Minibinder design against a Strongyloidea tyrosine-protein phosphatase domain-containing protein

Target sequence: MTMNDCRLPQNLNKNRYRDVCPYDATRVHLVSSPNGDYINANYVNMEIPSSGIVNRYIACQGPLAHTSADHWLMVWEQLCTHIVMLTTTIERGRAKCHQYWPRLHESHEYGRLLVTCIRDRETPNCSYREFAVKDRTVRY

Starting binder sequence: VSIFQASPEIAKKLREQGMPEQLVARADSPEKLRRFVEIVKRYLERAGAEEAAEELEEIVQQHIERN

Backbone model:
């Protein structure tokens, strides 16, 4: 299993940590990104294969500011509906993950996608947010 | 699209269990969503985060009832 694509010159700045890379064989390929097909993300199997049809999941790094549009594009192209986020935007005074989502009732453009936060609920142990995602290039 | 963001304390425990920084799912049916939630809940329970697991269950149930 190789990890050559993450080290290509055009992809170096897309990785939060230079030694945390997806394998070439299992990485997610972006289809319509103007920045190429690379994102630090890979397919994983989290279910027992013998139990029937296995739903495939994606493991990925927390996005950087300049990879946030590609992150939303991945979500869009892969028809993803849910993200579990296990990093914070700030941890121990350091930035860990960019805040790649709009605040409640705000819309932000991420490349060709318009993302709007429509629900934001906090509990003692988590934050839960819902977003509408629209492809701005669709004429209808 | 929903984002469930664990508090820093819970996130640290889950990362120590081997979960990635982000886990992303296509859960476009109630059955797929329940399976995804069961995976996350299992990790939360293993980390001793039973209150977070209960909060996740309630949030998901309300989501299902809305849709």
């Amino acid at each position: 299993m190789t990890m050559n694509d993450c080290r290509l010159p055009q992809n170096l700045n897309k990785n939060r940590y230079r030694d945390v890379c997806p394998y070439d064989a299992t990485r997610v390929h972006l289809v319509s990104s103007p920045n190429g097909d690379y994102i630090n993300a890979n397919y994983v199997n989290m279910e027992i294969p013998s139990s029937g049809i296995v739903n495939r999941y994606i493991a990925c790094q927390g996005p950087l500011a300049h990879t946030s549009a590609d992150h939303w594009l991945m979500v869009w192209e892969q028809l993803c509906t849910h993200i579990v986020m296990l990093t914070t935007t700030i941890e121990r005074g350091r930035a860990k993950c960019h805040q790649y989502w709009p605040r409640l009732h705000e819309s932000h453009e991420y490349g060709r996608l318009l993302v709007t936060c429509i629900r934001d609920r906090e509990t003692p142990n988590c934050s839960y947010r819902e977003f509408a995602v629209k492809d701005r290039t669709v004429r209808y | 699209v929903s984002i469930f963001q664990a508090s820093p304390e819970i996130a640290k425990k889950l990362r120590e269990q081997g979960m990635p920084e982000q886990l992303v799912a296509r859960a476009d049916s109630p059955e797929k969503l329940r399976r995804f939630v069961e995976i996350v809940k299992r990790y939360l329970e293993r980390a001793g985060a039973e209150e977070a697991a209960e909060e996740l269950e309630e949030i998901v149930q309300q989501h299902i009832e809305r849709n």

The target is a tyrosine-protein phosphatase domain-containing protein from Strongyloidea, possibly a single domain of it. The site is made largely of strands and their adjoining loops. The 67-residue binder pairs its first strand with target segments T81 to M85 and S127 to F131, and its second with I58 to C60 and T81 to V84. Its three helices rest against target residues including M46, Y57, H82, L86 and N125. All structures and binding outcomes here are computed predictions, and none comes from an experiment.

Each variant is made from the reference, meaning the best binder so far, and is compared with it. The starting design is the first reference.

Variant 1 combines E to Y at position 21, R to M at position 26 and E to G at position 51. Its predicted strength of binding shrinks. Binder Y21 reaches target T87 but gives up the glutamate's contact with target Q61 and its hydrogen bond to the G62 backbone. Binder M26 leaves target L79 for R56, Y57, I58 and C80, while position 51 stays peripheral. The losses at position 21 may matter, but no mutation is tested alone.

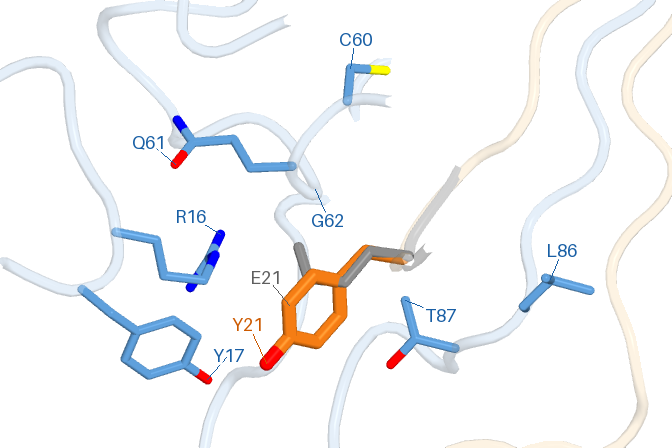
E to Y at position 21, with the old side chain gray, the new one orange and target residues, including Q61, G62 and T87, blue. The close-ups each come from a single predicted structure, whose polar contacts are dashed; only those that persist from model to model count as bonds in the text.

Variant 2 is A to L at position 27. The predicted effect is strongly unfavorable for binding. Binder A27 sits in a loop whose backbone hydrogen bonds to target T81. The leucine variant cannot be placed reliably on the target, so crowding at this loop is only a guess.

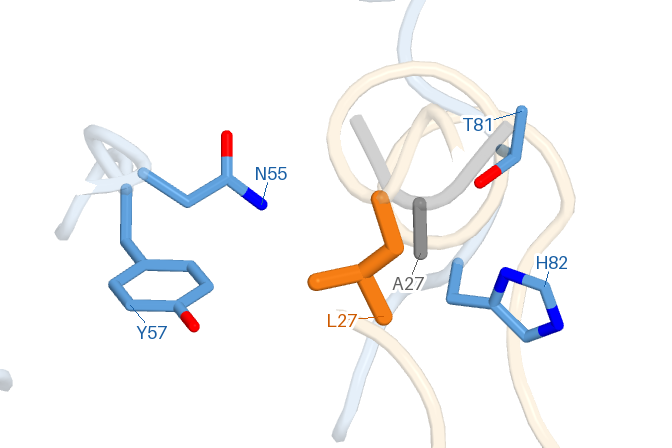
A to L at position 27, overlaid on the reference pose, near target Y57, T81 and H82.

Variant 3 is L to R at position 23. Its expected affinity is severely compromised. This second-strand residue keeps its backbone bond to target V84 but leaves target M46 to hydrogen bond with Y57. Binder A25 also loses target Y57, and binder Y43 loses target M46. A charged group is probably costly to bury in so hydrophobic a patch.

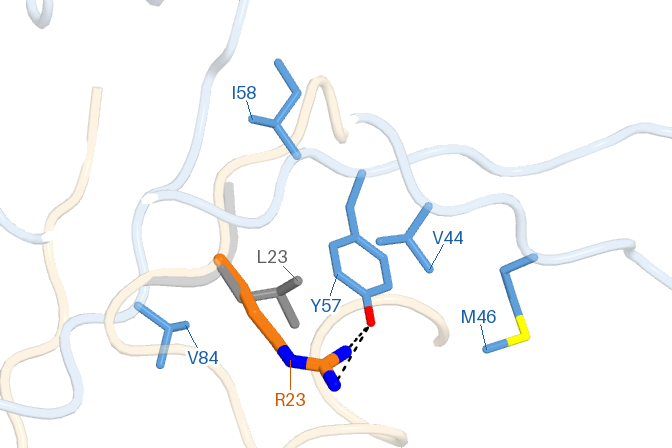
L to R at position 23, with target M46, Y57 and V84.

Variant 4 carries I to S at position 10, V to W at position 24 and E to T at position 55. Modelled binding weakens greatly. Binder S10 only grazes target N125, and binder T55 lacks the glutamate's hydrogen bonds to target T123 and N125. Binder W24 adds packing against target I58 and Q78, while binder I3 loses target M85 and Y100. The bulky ring may disturb the neighboring strand, though the looser hold on target N125 could equally be responsible.

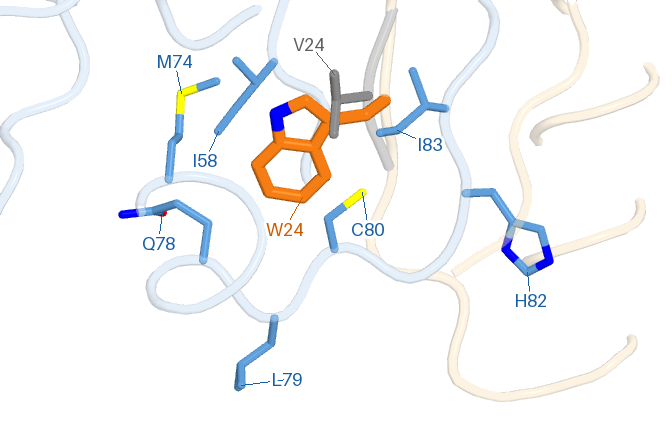
V to W at position 24, with target I58, Q78, C80 and I83.

Variant 5 has I to M at position 3, Q to A at position 5, R to Q at position 15 and L to V at position 33. The computed effect on binding is strongly unfavorable. In the first strand, M3 gains target W101 but loses W72, M85 and Y100, and binder A5 cannot make the glutamine's hydrogen bond to target R129. Binder Q15 largely releases target L86, while binder V33 still meets target H82. Poorer anchoring of the strand is a plausible cause.

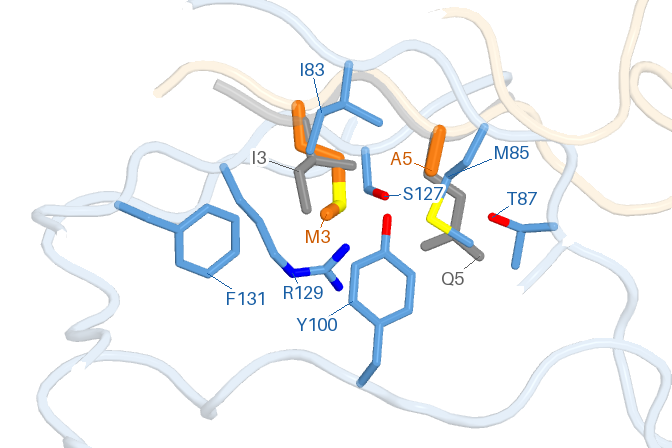
I to M at position 3 and Q to A at position 5, with target M85, Y100, R129 and F131.

Variant 6 combines E to Y at position 21, E to D at position 51, A to E at position 52 and E to Q at position 55. Predicted affinity is much reduced. Binder Y21 again leaves target Q61 and G62, this time for Y17. In the third helix, D51 and E52 contribute little contact, and Q55 keeps a hydrogen bond to target N125 but loses T123. Either region could account for the drop.

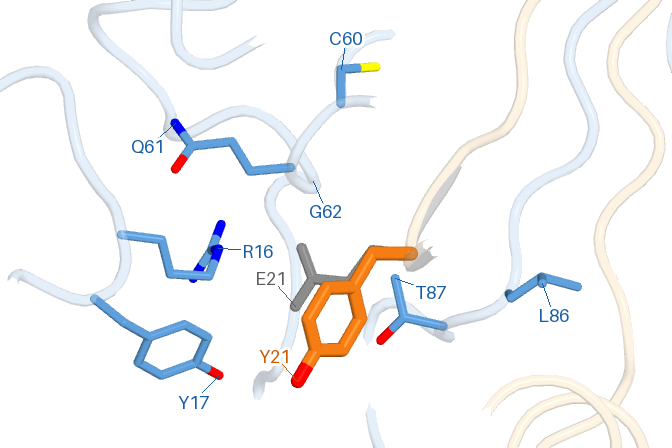
E to Y at position 21, with target Y17, Q61, G62 and L86.

Variant 7 carries K to R at position 12, V to I at position 24 and D to N at position 28. The predicted strength of binding grows, and this becomes the reference. Binder I24 retains target C80 and I83 and now also packs against I58, suggesting that one extra carbon fills spare hydrophobic space. Binder K12 lay near the similarly charged target R92, whereas R12 makes no lasting contact here, which may ease repulsion. Binder N28 remains marginal. The gain cannot be assigned to any one mutation.

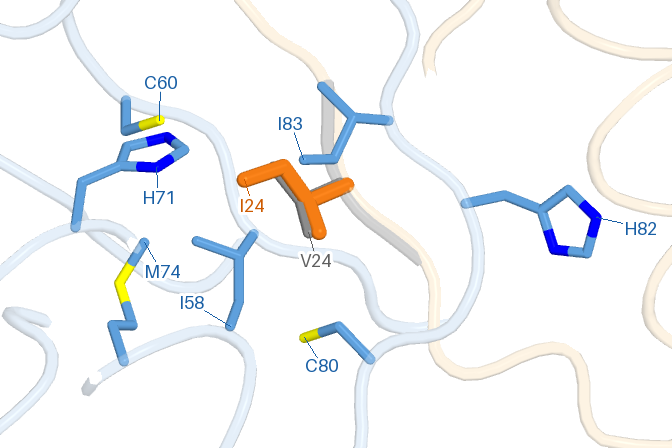
V to I at position 24, with target I58, C60, C80 and I83.

Variant 8 has L to E at position 14, R to L at position 35 and I to V at position 39. The modelled effect is unfavorable for binding. Binder E14 gives up the leucine's contact with target L86, and binder L35 no longer lies against target I48. Binder V39 preserves contact with target M46 and Y57. The lost packing seems to outweigh a new salt bridge between binder E21 and target R16.

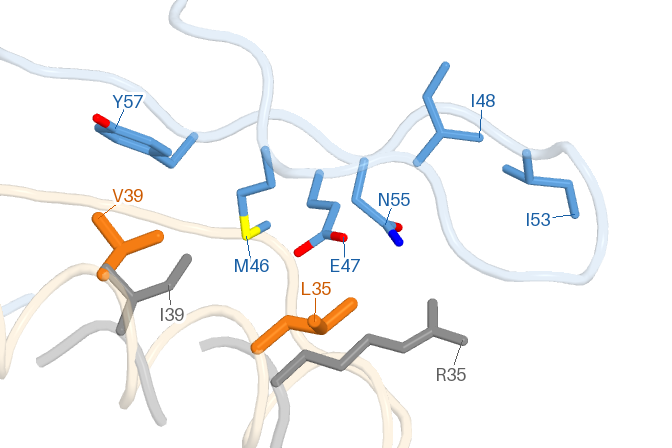
R to L at position 35 and I to V at position 39, with target M46, I48 and Y57.

Variant 9 is A to M at position 6. Expected affinity is improved, and the mutation joins the reference. The alanine, at the end of the first strand, offered only a backbone bond to target M85. Methionine keeps that bond, lays its side chain against target V84 and L86, and adds a backbone hydrogen bond to target T87. A flexible nonpolar chain likely covers hydrophobic surface that alanine cannot reach.

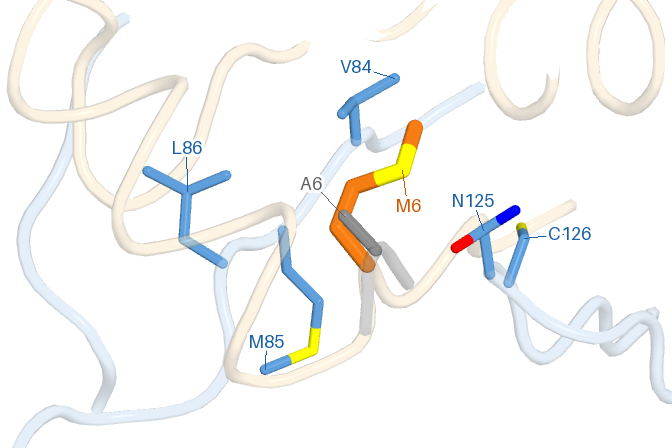
A to M at position 6, with target V84, M85 and L86.

Variant 10 is F to L at position 36. Computed binding strength falls sharply. From the second helix, leucine touches target Y57, H82 and V84 just as phenylalanine does, so the contacts do not explain the result. The broad aromatic ring may fill the space between these residues more completely.

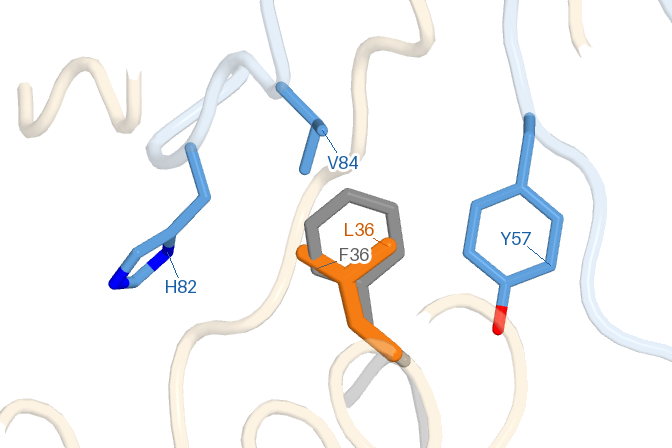
F to L at position 36, with target Y57, H82 and V84.

Variant 11 is A to L at position 25. The mutation is predicted to be unfavorable for binding. Leucine preserves the strand pairing and adds packing with target H82, but a further backbone hydrogen bond to target T81 disappears, as do the bonds from binder M6 and R15 to target T87. The larger side chain may nudge the binder out of position.

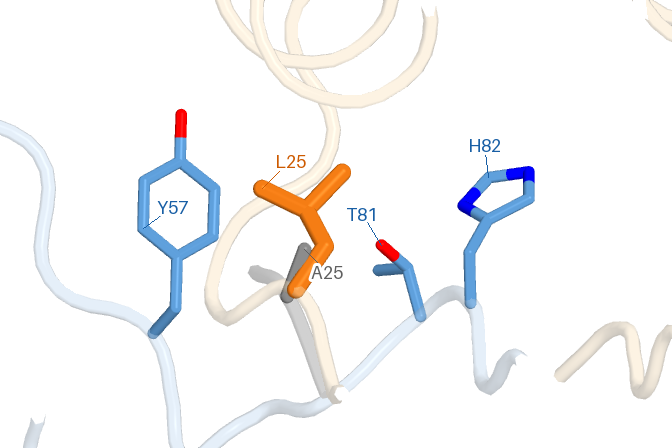
A to L at position 25, with target Y57, T81 and H82.

Variant 12 is Q to D at position 62. Predicted affinity is essentially unaltered, and the reference keeps Q62. A hydrogen bond from the third helix to target R121 gives way to a salt bridge with target R119, apparently an even trade.

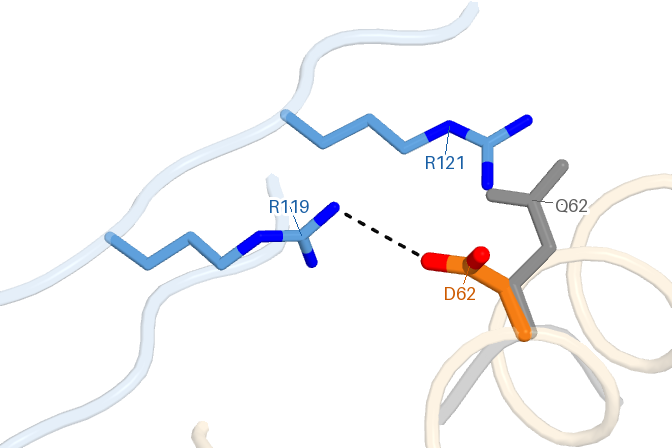
Q to D at position 62, with target R119 and R121.

Variant 13 combines Q to M at position 5, E to K at position 21 and A to L at position 25. The modelled strength of binding shrinks greatly. Binder M5 keeps the glutamine's packing but lacks its hydrogen bonds to target T87 and R129, and binder K21 loses target Q61. Binder L25 again forfeits a bond to target T81. Since that mutation alone costs less, one or both of the others probably add to the damage.

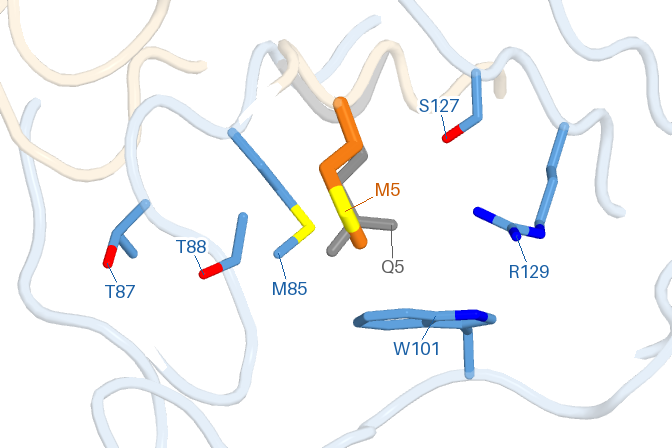
Q to M at position 5, with target M85, T87, W101 and R129.

Variant 14 carries V to A at position 1, A to I at position 11 and Q to D at position 62. The expected effect on binding is strongly unfavorable. Binder A1 loses the valine's hydrophobic contact with target W72 and V75. Binder I11 extends beyond target L86 to T87 and T88, while binder M6 and R15 lose contacts nearby. Binder D62, here paired with target R121, is about neutral alone, which points to position 1, position 11 or both.

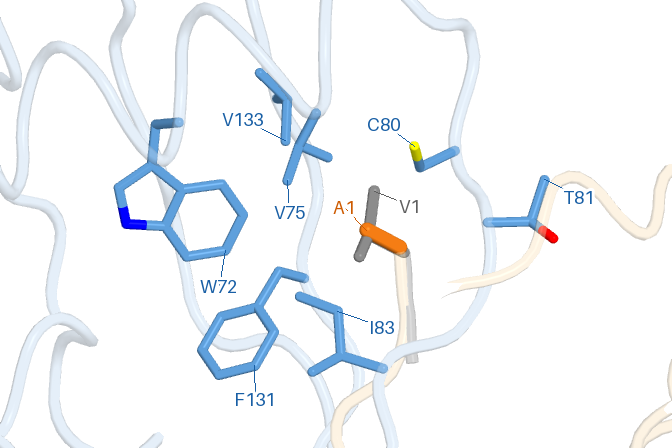
V to A at position 1, with target W72, V75 and F131.

Variant 15 has M to Y at position 6, R to E at position 26, A to R at position 27 and F to P at position 36. Computed affinity is severely compromised. Binder Y6 exchanges target L86 and T87 for C126, and binder E26 leaves target L79. Binder R27 loses the bond to target T81 and brings positive charge near target R56. Binder P36 retains only target H82, and proline tends to break helices. Several of these changes could be harmful.

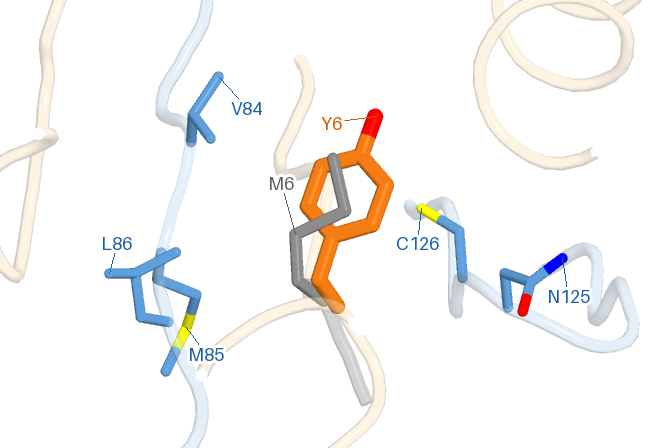
M to Y at position 6, with target V84, M85, L86 and C126.

Variant 16 combines I to V at position 10, H to N at position 63 and E to R at position 65. Predicted binding weakens greatly. In the reference, binder I10 rests on target N125, binder H63 hydrogen bonds to target Y128 and E130, and binder E65 has no consistent partner. The variant yields no dependable bound structure, so the cause remains open.

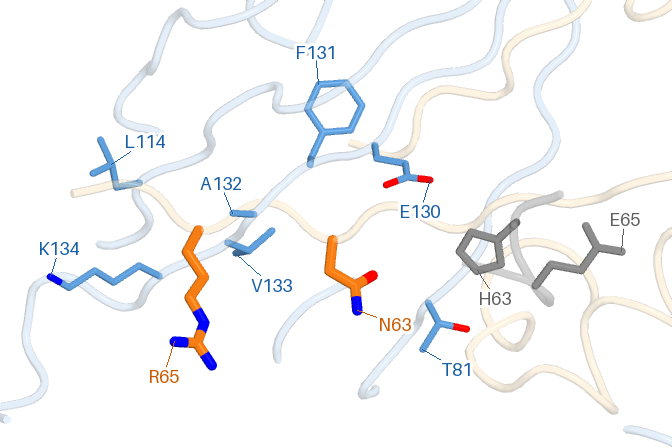
H to N at position 63 and E to R at position 65, overlaid on the reference pose, near target T81, E130 and F131.

Variant 17 carries S to A at position 2, P to E at position 8, E to V at position 21 and I to L at position 59. The predicted effect is favorable for binding, and all four are carried forward. Binder A2 keeps its strand pairing without the serine's hydrogen bond to target Y128. Binder V21 holds target Q61 and adds T87, and binder L59 adds target C126. Binder E8 moves from target T87 to E91, an unpromising meeting of like charges. Added nonpolar packing may explain the gain, although no mutation is isolated.

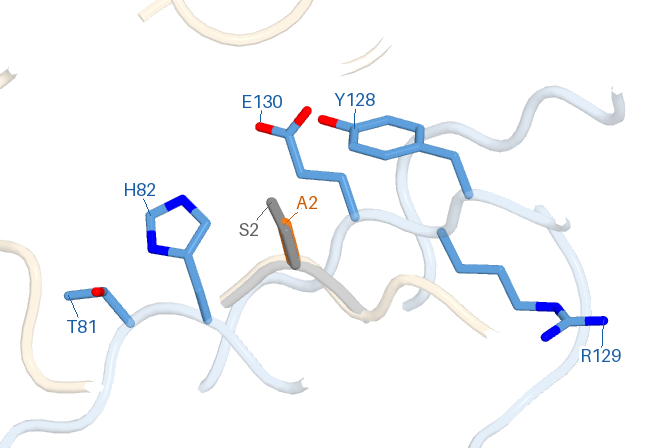
S to A at position 2, with target T81, H82 and Y128.

Variant 17 is the best design overall, with a confidently modelled interface and far better predicted binding than the start. It differs from the start at binder A2, M6, E8, R12, V21, I24, N28 and L59.

Final binder sequence: VAIFQMSEEIARKLREQGMPVQLIARANSPEKLRRFVEIVKRYLERAGAEEAAEELEELVQQHIERN

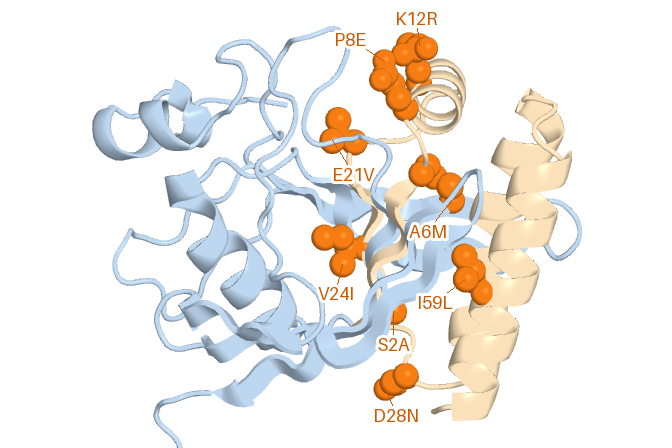
The final complex, with the target pale blue, the binder pale orange and side chains that differ from the start as orange spheres.

Against this target, the predictions favor a binder whose two strands pair with the target backbone and carry well-fitted, mostly nonpolar side chains. Single mutations give the firmest guidance. They favor methionine over alanine at position 6 beside target L86, leucine over arginine at 23 beside target M46, and phenylalanine over leucine at 36 against target Y57, H82 and V84. At positions 25 and 27, where the binder backbone bonds to target T81, they favor a side chain as small as alanine.

The combined mutations suggest, less firmly, branched hydrophobic residues at binder positions 1 and 3 near target W72, isoleucine at 10 and 24, and leucine at 14. They also point to a residue at 21 that stays against target Q61, as glutamate and valine do, and to polar partners in Q5 for target R129 and E55 for target T123 and N125. Binder position 62 accepts glutamine or aspartate. The changes to avoid, by these predictions, are positive charge at 23, added bulk at 25 or 27, loss of the ring at 36, and probably removal of the side-chain hydrogen bonds at 5 and 55.